# Mutating a nanobody against a PAAR domain-containing protein

The surface of this PAAR domain-containing protein posed a problem of mixed chemistry. Hydrophobic side chains benefit from being covered, whereas charged and polar groups give up water only at a price and need suitable partners in return. A nanobody had to meet both demands with the same few loops.

Target sequence: MPAPIRLGDPTTGGGRVISARLGNFATIDGKPVVVRGDRANCQRHHGIFAFLEADDSSTFDDLGIVLQGHRLACGCHALSTLGASFDVTPTAPHAGGVAVAACGRPAV

Starting nanobody: QVQLVESGGGLVQPGRSLRLSCAASGYDDDFTQMAWYRQAPGKQRELVASILTSGSINYADSVKGRFTISRDNGKNTVYLQMNSLKPEDTAVYYCNVDAEGYWGQGTQVTVSS

Predicted starting complex, target first:
């Protein structure tokens, strides 16, 4: 499953994501998620380009969430900086505790 | 490029009010989020309030019930009405749009007896 892109994530074109239109209304680990129409700079293509693709099945305020592999207008894409998801081998739970991402599926 | 101009700061006594304004402009006239942040000396910049074009609003817990954010979408202008000011509200206040990395000069708010 492709990871969500967040503000500041690098791009394959040598730049980084520079906008997050939802700001602090939608975050993962304290960083804003990126939606269709958000922008990244691109060194390879010498400009600022919008994400044209997003996951329309995962929306906030009717804006699709950009996932890794979704394209900018210049053809590049961002690279997610999110760490390991639920795919890691579960650690046995403590009494009264739960291992982070123990079941191998990303949290929604 | 985005241009942000904050205004309305000043020196006031505790319990008084101020109203901040920020005019935003750029090649792209439609900002989805407008927000106010503040930074006190020696502290990290923190979110104070944010507002979407849809009307959704967030406030920091420390200002809920005292501050009110509003916007005029026709002018790309965001306001912060700050009531019942406390010395802890002393900071430089910055506006921001769409969480971009550009910041204006800010406007100083000082609350002191």

Every structure, gain and loss described here was estimated by computation, not measured. Residues are numbered sequentially along each chain, not by an antibody scheme. Each mutant was made from the running best and compared with it, beginning with the starting nanobody, which could not be placed reliably on the target.

## S50Q

This mutation lengthened the binder's S50, in CDR2, to glutamine. With the starting pose uncertain, the serine had no identifiable partners. The result was a predicted loss. Glutamine can reach farther for a hydrogen bond, but the mutant found no dependable pose either and was dropped.

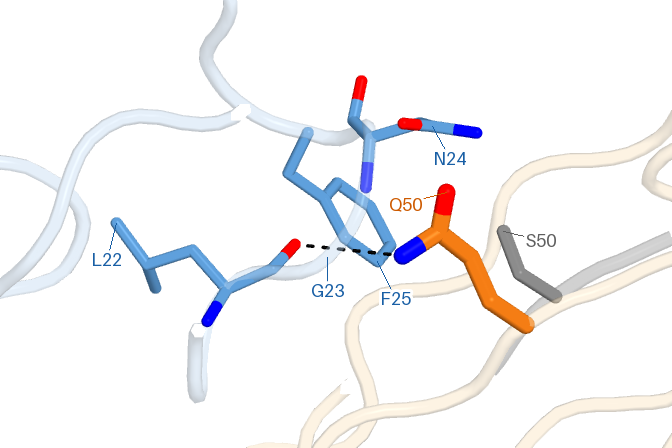
S50Q is shown with target L22, G23, N24 and F25, with the old side chain in gray, the new one in orange and target residues in blue. Here and below, any dashes link polar atoms that lie close in one sampled model; the description keeps to bonds found in a majority of the models.

## I51W

The binder's I51, a CDR2 residue with no established target contact, became tryptophan. A predicted loss followed, and the placement stayed uncertain. This position often points into a nanobody's core, so a large ring may have been hard to accommodate.

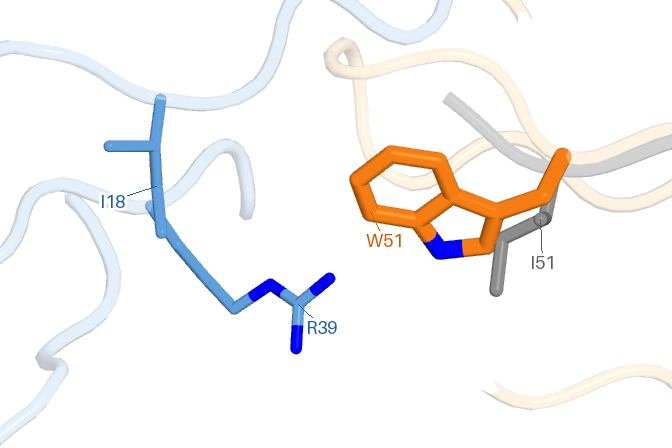
I51W is shown with target I18 and R39, the old binder laid onto the new pose.

## S50D

Aspartate put a negative charge in place of the binder's S50, whose partners were unknown. Against the starting design, this was a predicted loss, with no trustworthy contacts to inspect. Glutamine and aspartate are both larger than serine, so the two results might reflect a preference for a small side chain.

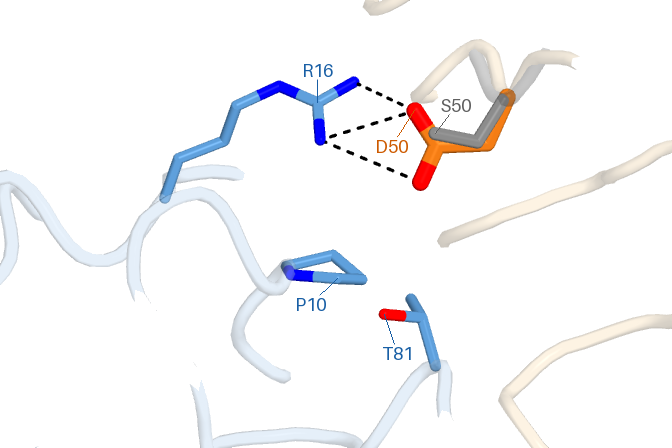
S50D appears with target P10, R16 and T81, with the old binder superimposed on the new pose.

## L52V

In CDR2, the binder's L52, which had no assignable contacts, was shortened to valine. The mutant registered a predicted loss and had no settled binding mode. Valine keeps the hydrophobic character but has less reach, a possible cost that no contact could confirm.

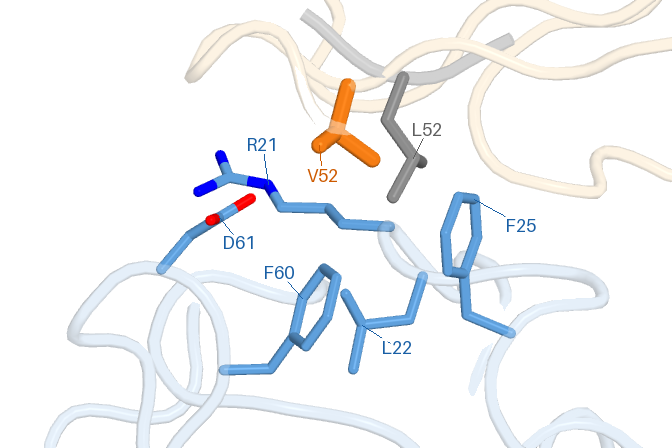
L52V is shown with target R21, L22, F25, F60 and D61.

## N58L

Leucine replaced the binder's N58, exchanging a CDR2 amide with no known partner for a hydrocarbon of similar size. The exchange brought a predicted loss. The added hydrophobic surface did not give the nanobody a well-defined place on the target.

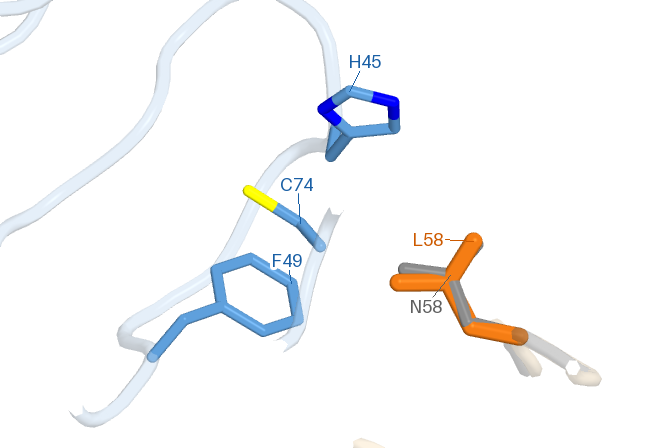
N58L is shown with target H45, F49 and C74, the old binder overlaid on the new pose.

## T32D in the starting design

In CDR1, the binder's T32 became aspartate. What the threonine touched could not be determined. This mutant came out as a predicted loss, and its pose was too uncertain to show what the new charge encountered.

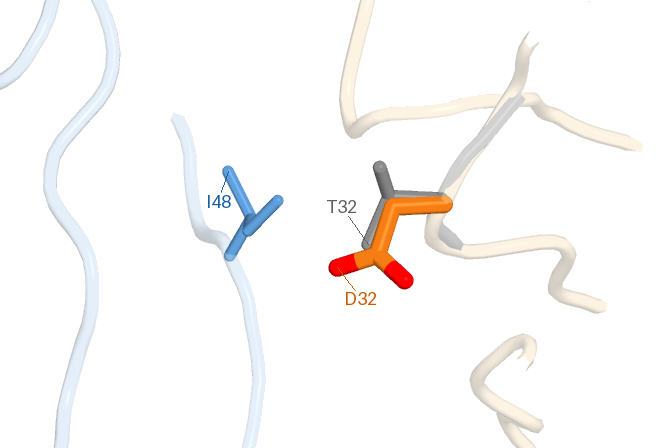
T32D appears beside target I48, with the old binder laid onto the new pose.

## S54N

The binder's S54, a CDR2 residue without defined contacts, was changed to asparagine. The computed outcome was a loss. An amide offers more hydrogen-bonding options than a hydroxyl and takes more room, but the unresolved complex did not reveal which mattered.

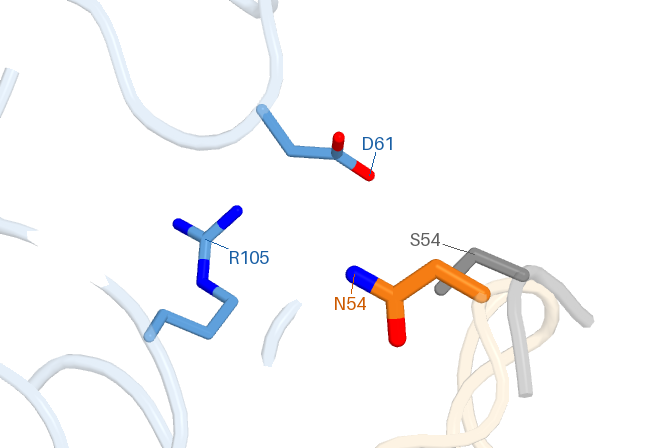
S54N is shown with target D61 and R105.

## D98S

Serine took the place of the binder's D98 in CDR3, shortening the side chain and removing its charge. The aspartate had no reliably modelled partner. A loss was predicted, and with the mutant's placement also in doubt, the effects of size and charge could not be separated.

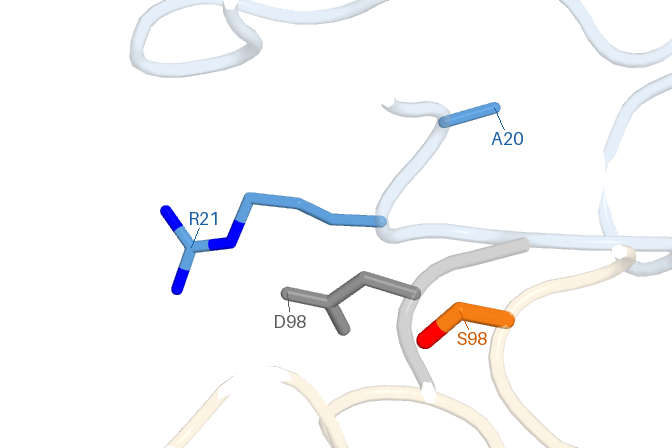
D98S is shown next to target A20 and R21.

## N58I

The binder's N58, its contacts still undefined, became the beta-branched isoleucine. Like leucine, it gave a predicted loss and no convincing pose. Together, the two mutants suggested that an aliphatic side chain here was not enough to establish an interface.

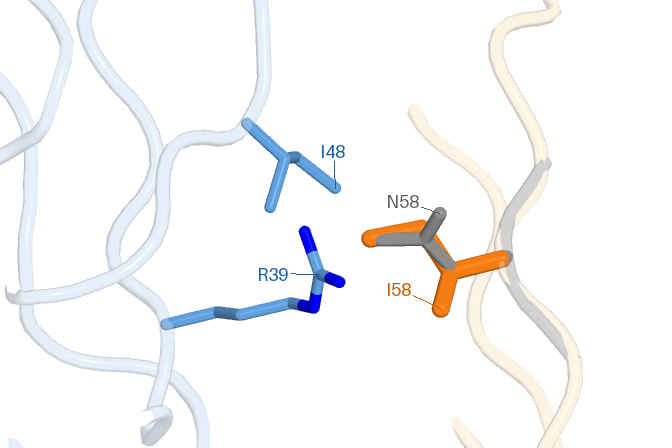
N58I appears with target R39 and I48, the old binder superimposed on the new pose.

## I51F

Phenylalanine was substituted for the binder's I51, which had no known partner on the target. This produced a predicted loss, and the binding mode remained unclear. Both aromatic replacements had fared worse than isoleucine, perhaps because its shape better supported CDR2.

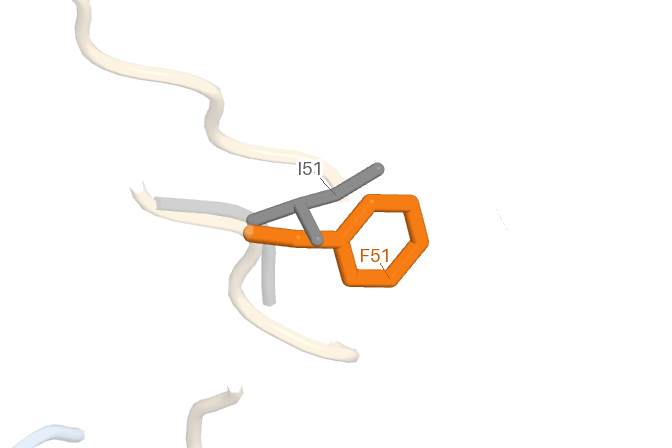
I51F is shown with the old binder laid onto the new pose and no target residue close enough to be drawn.

## L52E

Glutamate replaced the binder's L52, putting a carboxylate where a hydrophobic side chain of uncertain role had been. The mutation led to a predicted loss, again without a credible pose. Taken with L52V, it hinted that both the length and the hydrophobicity of leucine mattered. The starting design remained the running best.

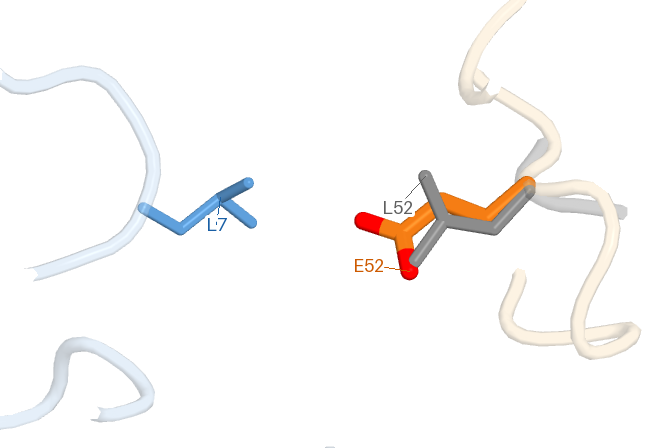
L52E appears with target L7, the old binder overlaid on the new pose.

## Q33Y

The binder's Q33, in CDR1, became tyrosine. No contacts could be assigned to the glutamine. This mutant delivered a predicted gain and became the running best.

The nanobody now had a well-defined modelled pose. Its Y33 lay against target R21, L22, G23 and F25, formed a hydrogen bond with target N24, and made a backbone-to-backbone hydrogen bond with target R21.

Tyrosine probably suited this loop because it combines a broad, rigid face with a polar tip. Glycine leaves the loop's backbone accessible to a flat ring, while leucine and phenylalanine offer hydrophobic surface nearby. Glutamine can form the same kind of backbone bond, so the ring's packing was the likelier reason that the pose settled.

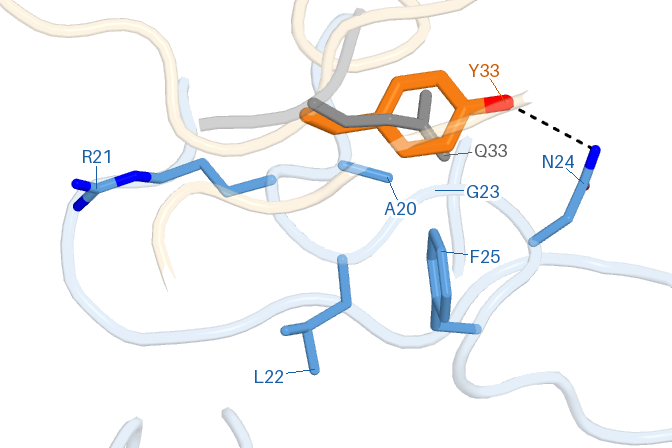
Q33Y is shown with target A20, R21, L22, G23, N24 and F25.

## N58H

With Q33Y carried forward, the binder's N58, which rested against target F25, was changed to histidine. The outcome was a predicted gain, and the mutation was kept.

H58 still contacted F25, and the differences appeared around it. The binder's framework residue L47 now touched target N24, and binder S50 formed a hydrogen bond with that asparagine, while binder Y37 lost its own bond to it. Binder A99 also came against target A20.

The flat imidazole may have fitted the phenyl ring better and adjusted how the target loop was seated. Leucine and isoleucine lack such a ring, but they had been tried without Y33, so they were not a direct comparison.

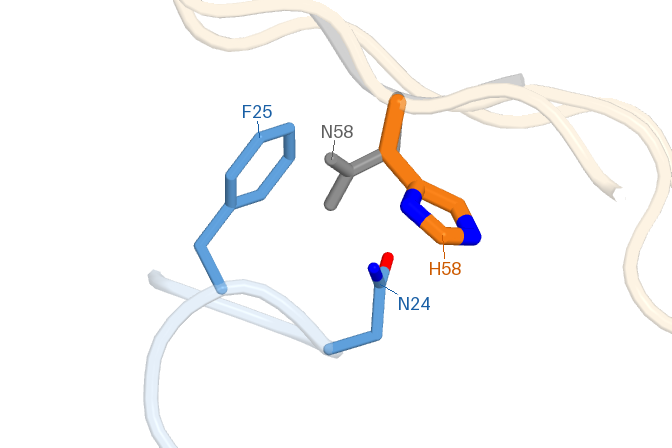
N58H is shown beside target N24 and F25.

## D98N

In the running best, now carrying Q33Y and N58H, the binder's D98 became asparagine. The aspartate had leaned on target R21, formed a salt bridge with it, and shared a backbone hydrogen bond with target A20. Neutralizing it gave a predicted gain, and D98N joined the running best.

N98 retained the backbone bond and the packing against R21, but not the salt bridge. Elsewhere, binder Y27 gained a hydrogen bond to target R39, and binder A99 lost contact with target A20.

These contacts did not fully explain the gain. One possibility is that the salt bridge had not repaid the cost of stripping water from the carboxylate. Asparagine would lower that cost while preserving nearly the same shape, which the serine tried in the starting design could not do.

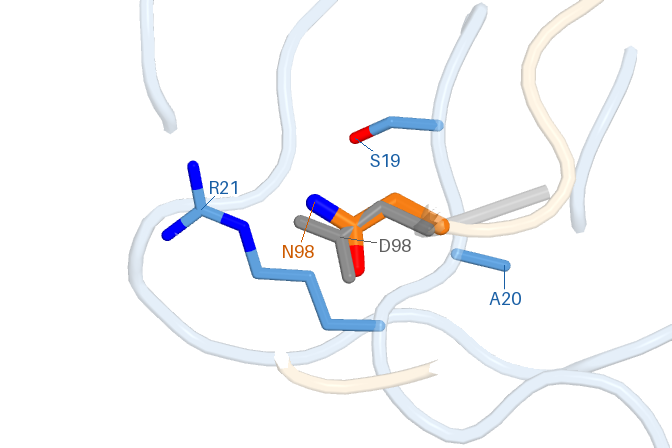
D98N appears with target S19, A20 and R21, the old binder laid onto the new pose.

## N98W

Tryptophan then replaced the binder's N98, which had packed against target R21 and bonded to the backbone of target A20. The predicted loss was large, so asparagine stayed.

W98 kept the backbone bond and touched target L7, A20, G23 and P32, but it no longer lay against R21, and the pose shifted. Binder Y27 lost its hydrogen bond to target R39. Binder E100 lost both its salt bridge with R39 and its contact with target S19. The indole apparently made room for itself by displacing the nanobody, and its new packing did not make up for the interactions it disrupted.

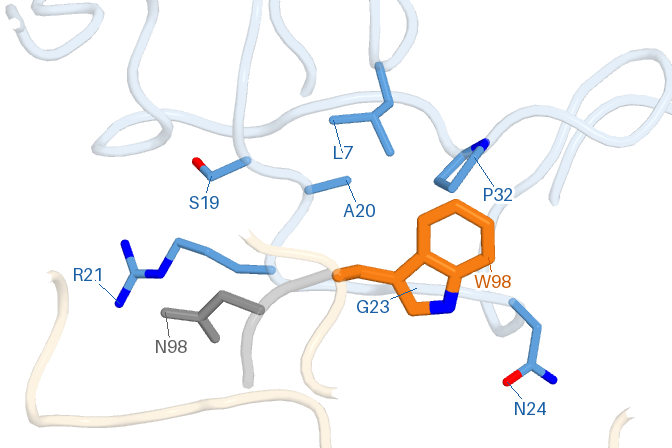
N98W is shown with target L7, S19, A20, R21, G23, N24 and P32.

## T32D alongside Q33Y, N58H and D98N

The binder's T32 was again mutated to aspartate, this time in a design where the threonine sat against target R21. A large predicted loss resulted, and the running best was unchanged.

D32 maintained that contact and added a salt bridge with R21, so the contacts alone did not account for the outcome. Desolvating the new charge may have been costly, or it may have been repelled within a CDR1 that already held D28, D29 and D30. Threonine's branched shape might also have supported the loop. A problem within CDR1 would fit the loss seen for this mutation in both backgrounds.

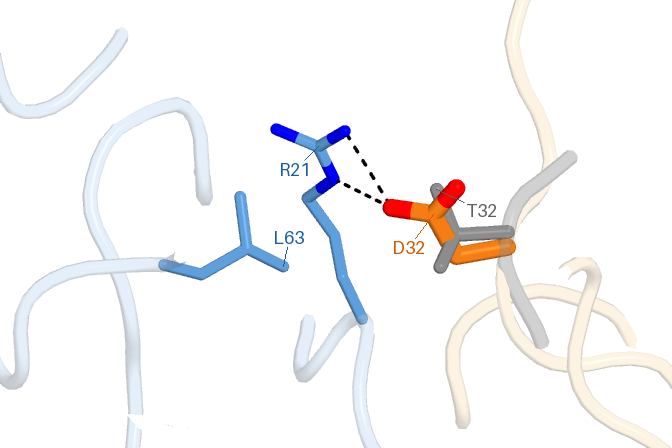
T32D is shown with target R21 and L63.

## S56R

Arginine replaced the binder's S56, a CDR2 residue that touched target F25. This change earned a predicted gain and was carried forward.

R56 kept the contact with F25, extended to target F60 and D61, and formed a salt bridge with D61. Arginine probably matched this patch because its long side chain could lie along the aromatic rings while delivering a positive charge to the carboxylate. Serine was too short to do both. Packing and charge arrived together, so their separate contributions remained unknown.

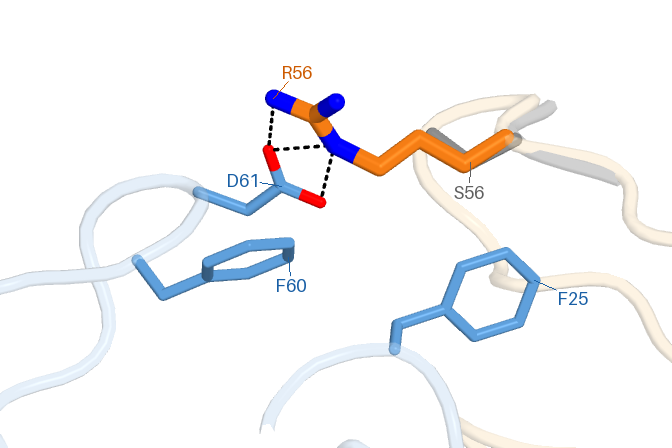
S56R is shown with target F25, F60 and D61.

## The final design: Q33Y, S56R, N58H and D98N

The best design overall combined these four mutations. It showed a large predicted gain over the start, and its interface was modelled with confidence.

Final sequence: QVQLVESGGGLVQPGRSLRLSCAASGYDDDFTYMAWYRQAPGKQRELVASILTSGRIHYADSVKGRFTISRDNGKNTVYLQMNSLKPEDTAVYYCNVNAEGYWGQGTQVTVSS

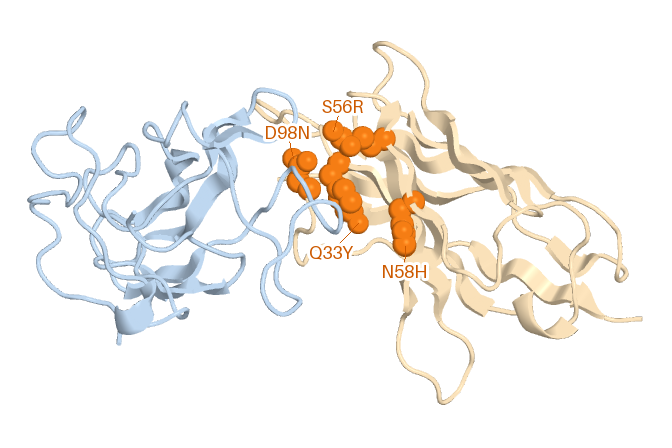
The whole final complex is shown with the target in pale blue, the binder in pale orange and the side chains that differ from the start as orange spheres.

## What this target wants from a binder

The predictions favored covering the target loop from R21 to F25, with a tyrosine at binder position 33 supplying both packing and hydrogen bonding. Target F25 was the hydrophobic center, surrounded by binder Y33, S50, L52, R56 and H58, with a histidine ring preferred over an amide at 58. Beside it, target N24 took hydrogen bonds from binder Y33 and S50 and rested against binder L47.

The flanks were matched by charge. Target D61 paired with a long, basic side chain at binder position 56 and a hydrogen bond from binder S54, while target R39 formed salt bridges with the binder's acidic D29 and E100. Target R21 was the exception: the compact, neutral T32 and N98 of the binder were preferred to aspartates, even though either aspartate could form a salt bridge with it. N98 also held the backbone of target A20.

The predictions therefore argued against acids at binder positions 32 and 98, and against a bulky ring at 98. More tentatively, since the alternatives were tried without a reliable pose, they favored keeping small serines at 50 and 54, isoleucine at 51 and leucine at 52, and avoiding aliphatic side chains at 58.